The site on this AsnC family transcriptional regulator from a Paracoccaceae bacterium poses a mixed chemical problem. Nonpolar side chains lie close to glutamates and exposed backbone across a helix, a loop and neighboring strands, so a binder has to cover greasy surface without stranding polar groups.

Target sequence: MSTCVFVQIRCKPGKTYAVAEEIALREIHSELYSTSGEWDLLLKLYIPKDRDIGHYINETLLDVPGIERSLTTLTFKAF

Starting binder sequence: NSETAEYAFNFLNNFRRYRNRMKSGLDDLRKDYPGMSAAERKAAVHSMMMRELAKRYDLDDEEFRKFASRVISKLLDKLLAEEAQ

The predicted pose of the binder on its target:
Amino acid sequence: MSTCVFVQIRCKPGKTYAVAEEIALREIHSELYSTSGEWDLLLKLYIPKDRDIGHYINETLLDVPGIERSLTTLTFKAF
Amino acid sequence: NSETAEYAFNFLNNFRRYRNRMKSGLDDLRKDYPGMSAAERKAAVHSMMMRELAKRYDLDDEEFRKFASRVISKLLDKLLAEEAQ
């Protein structure tokens, strides 16, 4: 069983495709989108319920080169 | 441009399907052609994958074509490294 989590990612200038490529190669994402506005990417992923969400994201995503900032949004129930 | 981005993110959102197809291609070649080197199998599967992408995406979009080719090449390297373990 897993928790659905969304992460908005701000990439360093010119690094959006490189970040997206690495996310895909690490097989982190369920869905990944380029977005307009303050954020560059919207990532949907599923985290095992027996894992700490903050540690999981830190271990799997946040050391990807080119990420400047991220914002994690938890979900509790899909409608 | 926006069309290239649409193709790139559509491709990445189907990533696991393409990964599984590549894995199967590498496995089939190893079984059916045991004399082929890993480099030869990589080249054959890479070419197969680019032909499959041409059915869904406009590969005249050079920026997308280069992006997809690079991602496929890196993933094949990862899959081949996993074979060697």

The 85-residue minibinder meets the site with its first and third helices and serves as the first lead. All structures and binding effects here are model predictions, and none should be taken as an experimental result.

## Trial 1: positions 9 and 75

With F9W and L75S, predicted binding is weaker. The binder's Phe9, in helix 1, rests against target Ala20, Leu32, Tyr33, Ser34 and Leu41. The larger tryptophan reaches target Thr16 and hydrogen-bonds to Tyr17 but leaves Tyr33, while binder Phe67 loses Tyr17. Position 75, in helix 3, only grazes target Leu25 either way. The bigger ring may unsettle neighboring contacts, though the serine could also contribute.

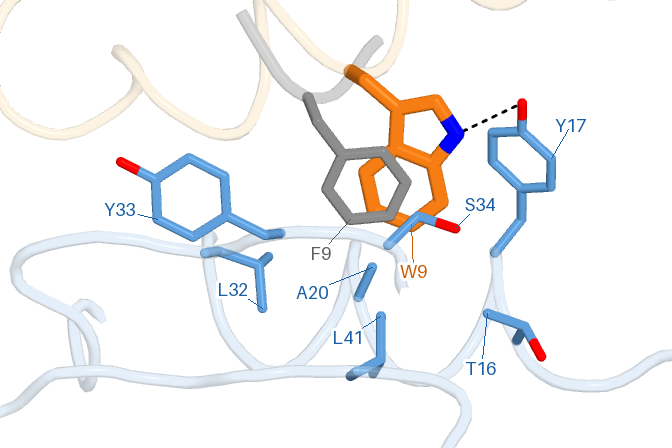
F9W, with the old side chain in gray, the new one in orange, and target residues including Tyr17, Leu32 and Tyr33 in blue. Dashes in these pictures mark polar contacts in a single prediction; the text counts only contacts that most of the models share.

## Trial 2: positions 15 and 67

F15Y and F67Q are expected to hurt greatly. In the lead, binder Phe15 covers target Ala24, Leu25, Glu27 and His29, and Phe67 lies against target Tyr17. The variant has no reliable modelled placement. Losing the ring at 67 is a plausible cause, but the pair cannot be separated.

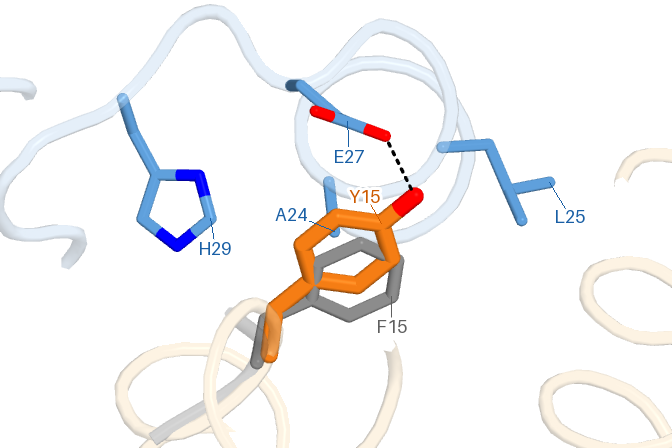
F15Y beside target Ala24, Leu25, Glu27 and His29.

## Trial 3: positions 5 and 12

Predicted affinity falls sharply with A5D and L12S. In helix 1, Ala5 sits at the edge of target Tyr17, while Leu12 touches target Ala20 and makes a backbone hydrogen bond to His29. No dependable complex emerges. Serine would remove nonpolar cover, and aspartate would bring charge near an aromatic ring; either could be costly.

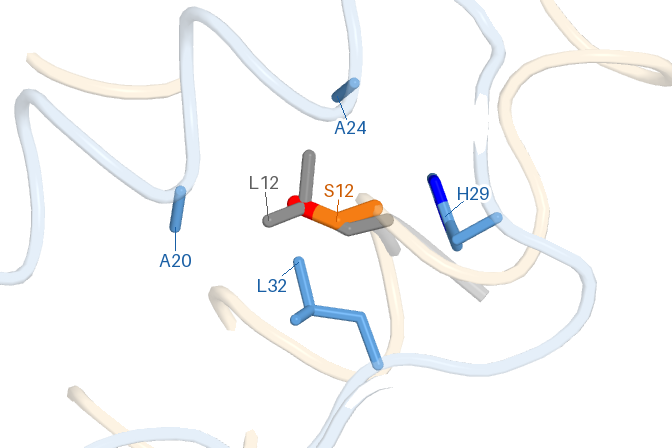
L12S with target Ala20, Ala24, His29 and Leu32.

## Trial 4: positions 6 and 8

The design carrying E6R and A8V is predicted to bind much more tightly. Binder Ala8 hardly reaches target Tyr17, whereas the branched valine sits against it. Binder Phe9 also gains Tyr17, and Phe67 gains target Glu21. Fuller nonpolar enclosure of the tyrosine is a likely explanation. Position 6 makes no lasting target contact, although its charge reversal could matter near these glutamates. Both substitutions enter the current lead.

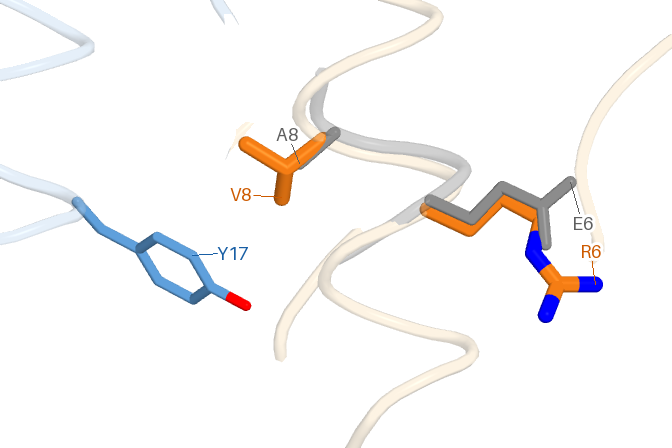
A8V and E6R near target Tyr17.

## Trial 5: positions 9 and 13

F9L with N13F makes predicted binding far weaker. The pair replaces the binder's widely connected Phe9 ring and removes Asn13, whose amide hydrogen-bonds to the backbone of target Leu32. Phenylalanine cannot supply that bond, and leucine offers less surface, but with no trustworthy pose these explanations remain inferences.

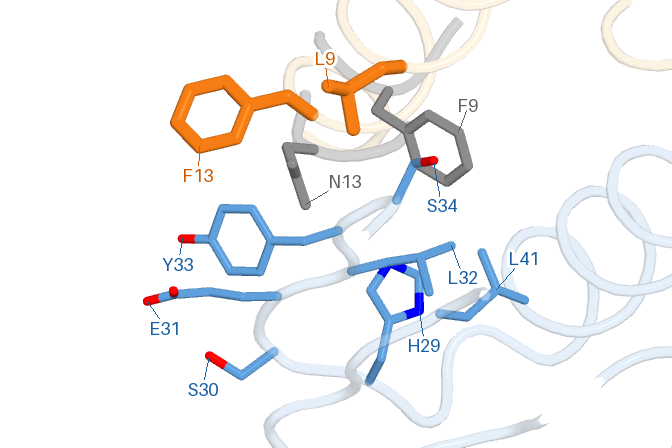
F9L and N13F by target Leu32, Tyr33, Ser34 and Leu41.

## Trial 6: positions 19 and 75

The R19Q and L75F variant is inferior by the score. Binder Arg19, in helix 1, forms a salt bridge with Glu27 in the target loop; neutral glutamine keeps only the contact. Phe75 reaches target Leu25 and Glu27, while binder Phe15 loses both, suggesting competition for the same surface. A bridge from binder Lys78 to Glu27 does not offset the changes.

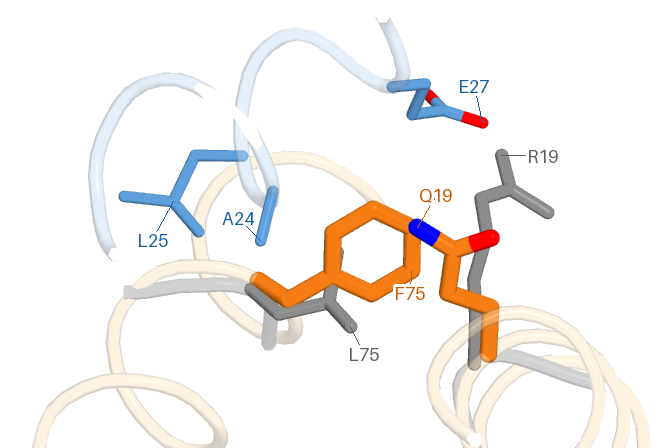
R19Q and L75F beside target Ala24, Leu25 and Glu27.

## Trial 7: positions 1 and 13

N1Y and N13G bring a large fall in predicted affinity. Glycine drops the hydrogen bond to target Leu32, and binder Phe9 slips off Leu32 and Tyr33. At the binder's N-terminus, tyrosine loses even the faint contact Asn1 has with target Tyr17. Asn13 may hold helix 1 against the strand, and glycine may also loosen that helix.

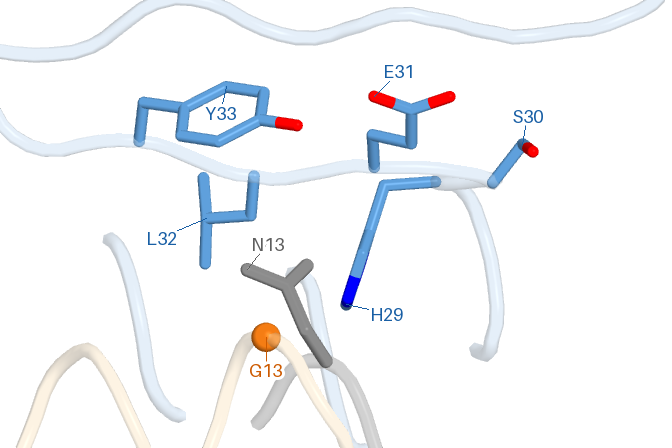
N13G opposite target His29 through Tyr33.

## Trial 8: positions 67 and 70

Together, F67Y and R70V are expected to hurt substantially. Binder Tyr67 stays against target Tyr17 and hydrogen-bonds to its backbone, but leaves Glu21. Valine removes the salt bridge from binder Arg70 to Glu21, and Ala5 loses the backbone hydrogen bond to Tyr17 seen in the current lead. The new bond apparently cannot repay these losses.

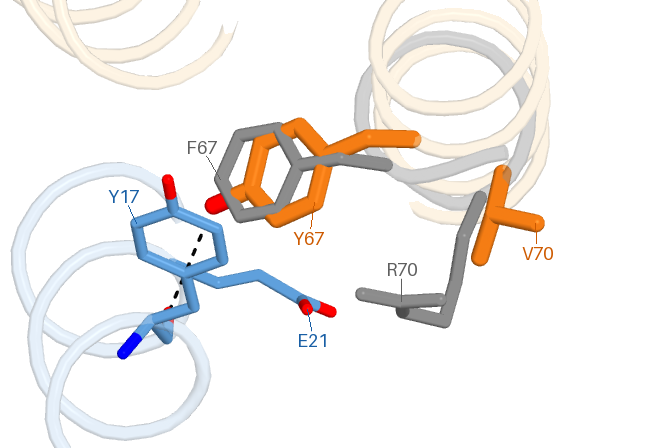
F67Y and R70V with target Tyr17 and Glu21.

## Trial 9: positions 19 and 67

R19M plus F67L is predicted to bind more weakly. Methionine is long but uncharged, and the binder's position 19 bridge to target Glu27 disappears. Leu67 keeps target Tyr17 but loses Glu21. New contacts elsewhere, including binder Thr4 with Tyr17, seem insufficient to replace the charge pair and the broader ring.

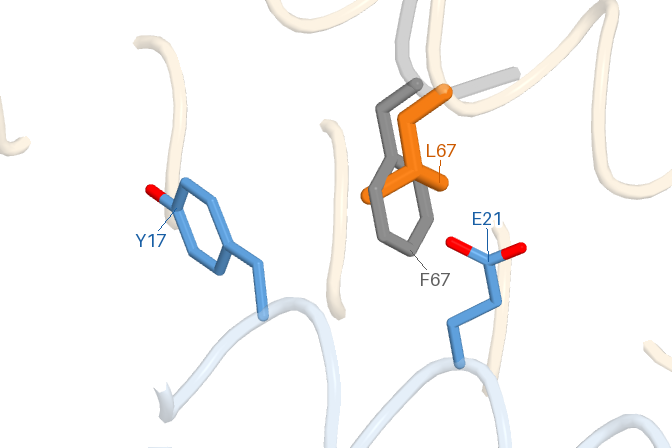
F67L next to target Tyr17 and Glu21.

## Trial 10: positions 9 and 63

F9Y and E63F leave predicted binding about the same, so neither is kept. Tyr9 retains the phenylalanine's contacts except target Tyr33. Phe63, in helix 3, settles against target Tyr17, which Glu63 only skims, while binder Ala5 loses its hydrogen bond. A similarly sized ring seems tolerable at 9, although gains and losses may cancel.

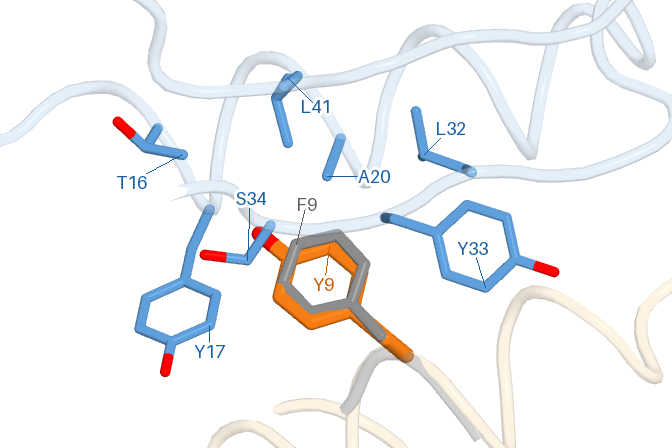
F9Y among target Tyr17, Ala20, Leu32, Tyr33, Ser34 and Leu41.

## Trial 11: positions 13 and 70

With N13Y and R70H, predicted affinity falls steeply. The current lead uses these positions to bond to the backbone of target Leu32 and to pair with Glu21. Tyrosine is probably too bulky for the first role, and histidine too short and weakly charged for the second. The model cannot place this binder reliably, leaving the cause open.

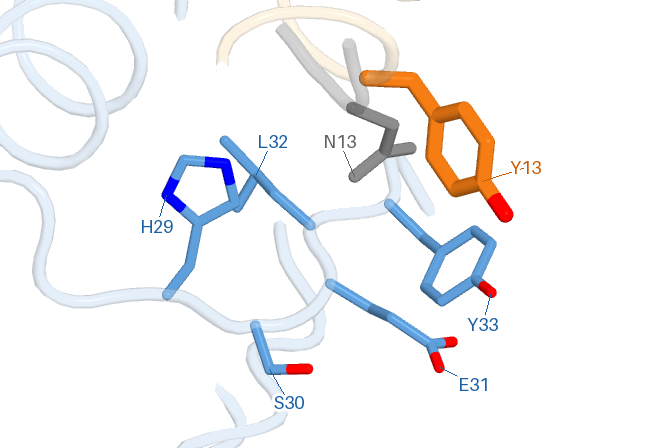
N13Y alongside target His29 through Tyr33.

## Trial 12: positions 4 and 5

T4D and A5G are expected to hurt. Binder position 4 remains at the fringe of target Tyr17, while Gly5 loses the backbone hydrogen bond to it. Glycine still has the necessary backbone atoms, so the loss may reflect a more flexible or shifted start to helix 1.

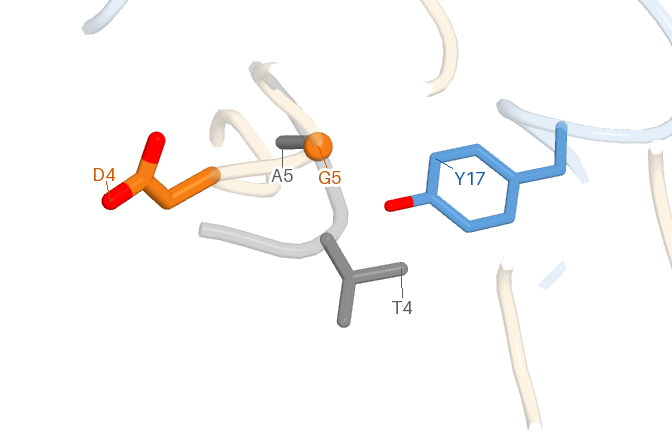
A5G and T4D near target Tyr17.

## Trial 13: positions 8 and 70

Predicted binding is much weaker for V8Y with R70T. Binder Tyr8 touches target Tyr17 and Ala20 and bonds to the Tyr17 backbone, but binder Ala5 and Phe9 lose their hold on Tyr17. Threonine gives up the Glu21 salt bridge. Crowding at 8 and lost charge at 70 are both plausible causes.

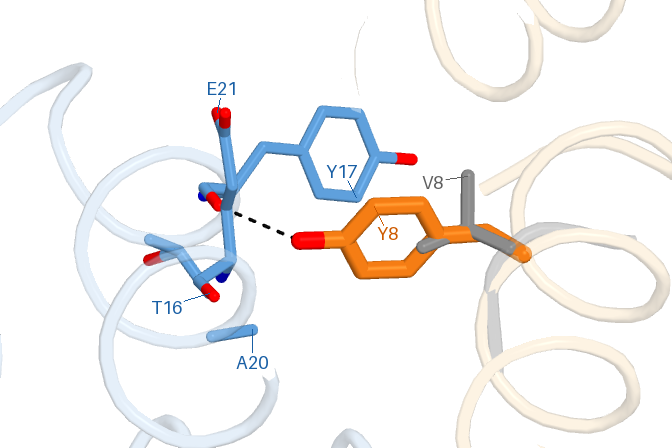
V8Y with target Thr16, Tyr17, Ala20 and Glu21.

## Trial 14: positions 9 and 74

F9R and K74R yield a design far inferior by the score. Of the target residues around Phe9, arginine keeps only Tyr33, and binder Leu12 and Phe15 also shed contacts. In helix 3, Arg74 preserves the lysine's Glu21 bridge and Leu25 contact and adds a bridge to target Glu22. That points to a charge in the largely nonpolar patch at 9 as the likelier problem.

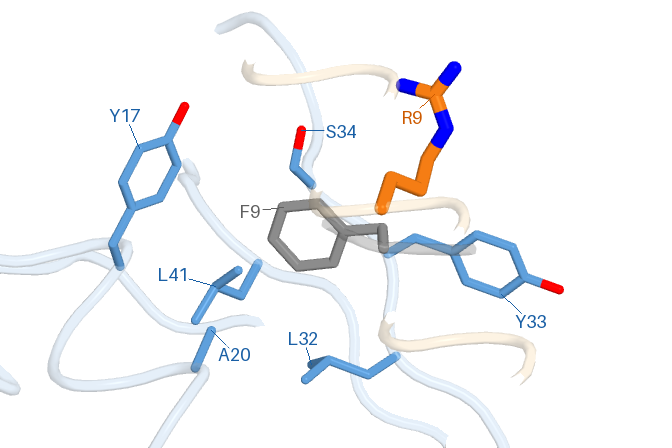
F9R with target Tyr17, Ala20, Leu32, Tyr33, Ser34 and Leu41.

## Trial 15: positions 5 and 19

Predicted affinity falls with A5V and R19H. Binder Val5 merely brushes target Tyr17 and Ser34, without the alanine's backbone hydrogen bond. His19 scarcely reaches target Glu27 and forms no salt bridge. Extra bulk may displace the helix at 5, while histidine lacks arginine's reach and dependable charge.

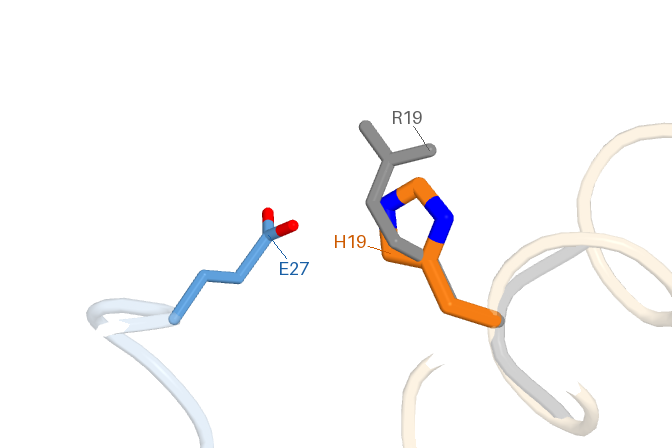
R19H opposite target Glu27.

## Trial 16: positions 15 and 75

With F15Y and L75V, predicted binding is stronger. Binder Tyr15 keeps the contacts with target Ala24, Leu25, Glu27 and His29, and Val75 remains marginal to Leu25. Binder Arg16 gains a hydrogen bond to the Glu27 backbone. A hydroxyl may suit this partly polar surface, but the contacts do not fully explain the gain. The result makes F67Q the likelier liability in trial 2, though the backgrounds differ. The current lead takes both substitutions.

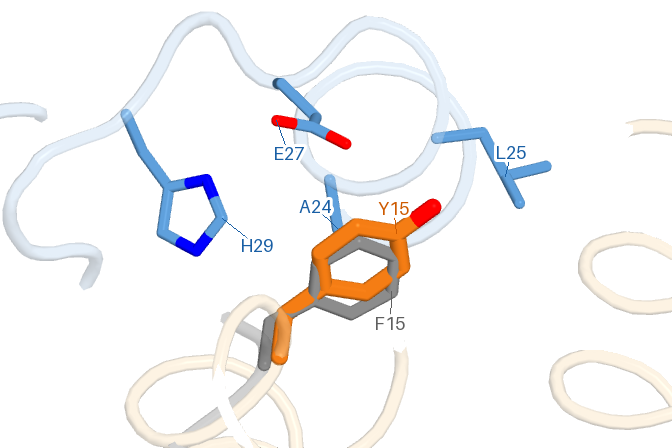
F15Y against target Ala24, Leu25, Glu27 and His29.

## Trial 17: positions 19 and 75

The R19S and V75I design is predicted to bind far more weakly. Short Ser19 loses target Glu27 altogether, and binder Arg16 loses its bond to the His29 backbone. Ile75 is as peripheral as valine. A looser grip on the target loop is the likely cause, despite an added bridge from binder Lys78 to Glu27.

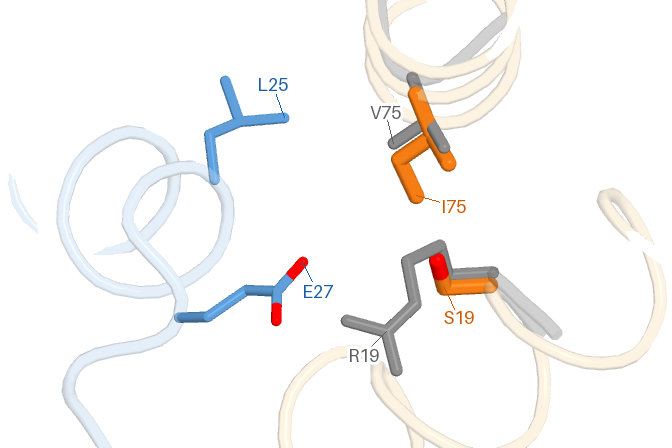
R19S and V75I near target Leu25 and Glu27.

## Trial 18: positions 16 and 38

R16A together with A38P is expected to hurt. Binder Arg16 hydrogen-bonds to the backbone of target Glu27 and His29 and pairs with the Glu27 carboxylate; alanine does none of this. Position 38 makes no steady target contact, but proline could disturb helix 2, so the arginine may not account for everything.

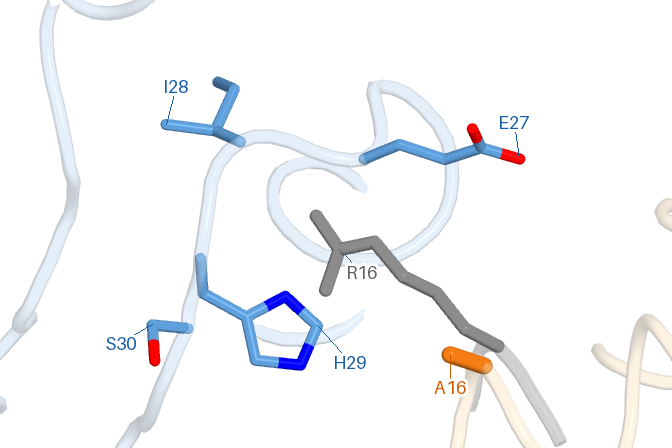
R16A facing target Glu27, Ile28, His29 and Ser30.

## Trial 19: positions 12 and 16

L12Y and R16K cause predicted affinity to fall heavily. Binder Tyr12 keeps the leucine's contacts and adds target Glu21 and Ala24, but Ala5 and Phe67 lose target Tyr17, and Tyr15 loses His29. Lys16 retains positive charge yet makes none of the arginine's bonds. The branched guanidinium group probably matters, and the larger ring may shift the binder.

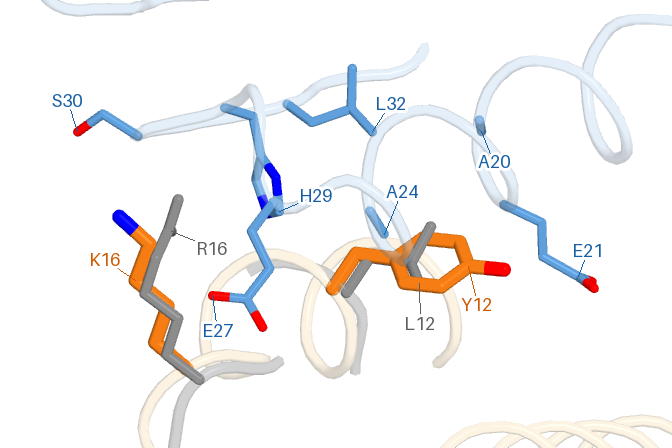
L12Y and R16K with target Ala20, Glu21, Ala24, Glu27 and His29.

## The final design

The best design comes from trial 16. It carries E6R, A8V, F15Y and L75V, has a confidently modelled interface, and is predicted to bind much more tightly than the starting design.

Final binder sequence: NSETARYVFNFLNNYRRYRNRMKSGLDDLRKDYPGMSAAERKAAVHSMMMRELAKRYDLDDEEFRKFASRVISKVLDKLLAEEAQ

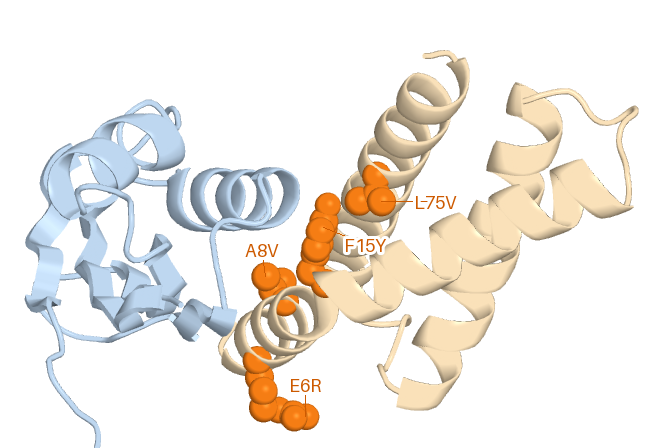
The final complex, with the target in pale blue, the binder in pale orange and the side chains changed from the start as orange spheres.

## What the target wants

The predictions favor close nonpolar packing around target Tyr17, Ala20 and the adjacent strands. On the binder, that means alanine at 5, compact valine at 8, a phenylalanine-sized ring at 9, leucine at 12 and phenylalanine at 67. Tyrosine at 15 covers target Ala24, Leu25 and the loop, with valine nearby at 75.

The favored polar contacts depend on shape as well as charge. Binder Asn13 bonds to the target strand at Leu32, Arg16 and Arg19 hold the Glu27 loop, and Arg70 and Lys74 pair with Glu21. Binder Val71 also rests against Glu21, and Lys78 bonds to the Leu25 backbone.

The predictions disfavor replacing Asn13 or the arginines at 16, 19 and 70, putting charge at 9, or adding bulk that displaces neighboring contacts. Because every substitution is tested in a pair, these preferences are inferences, firmest where different replacements at one position point the same way.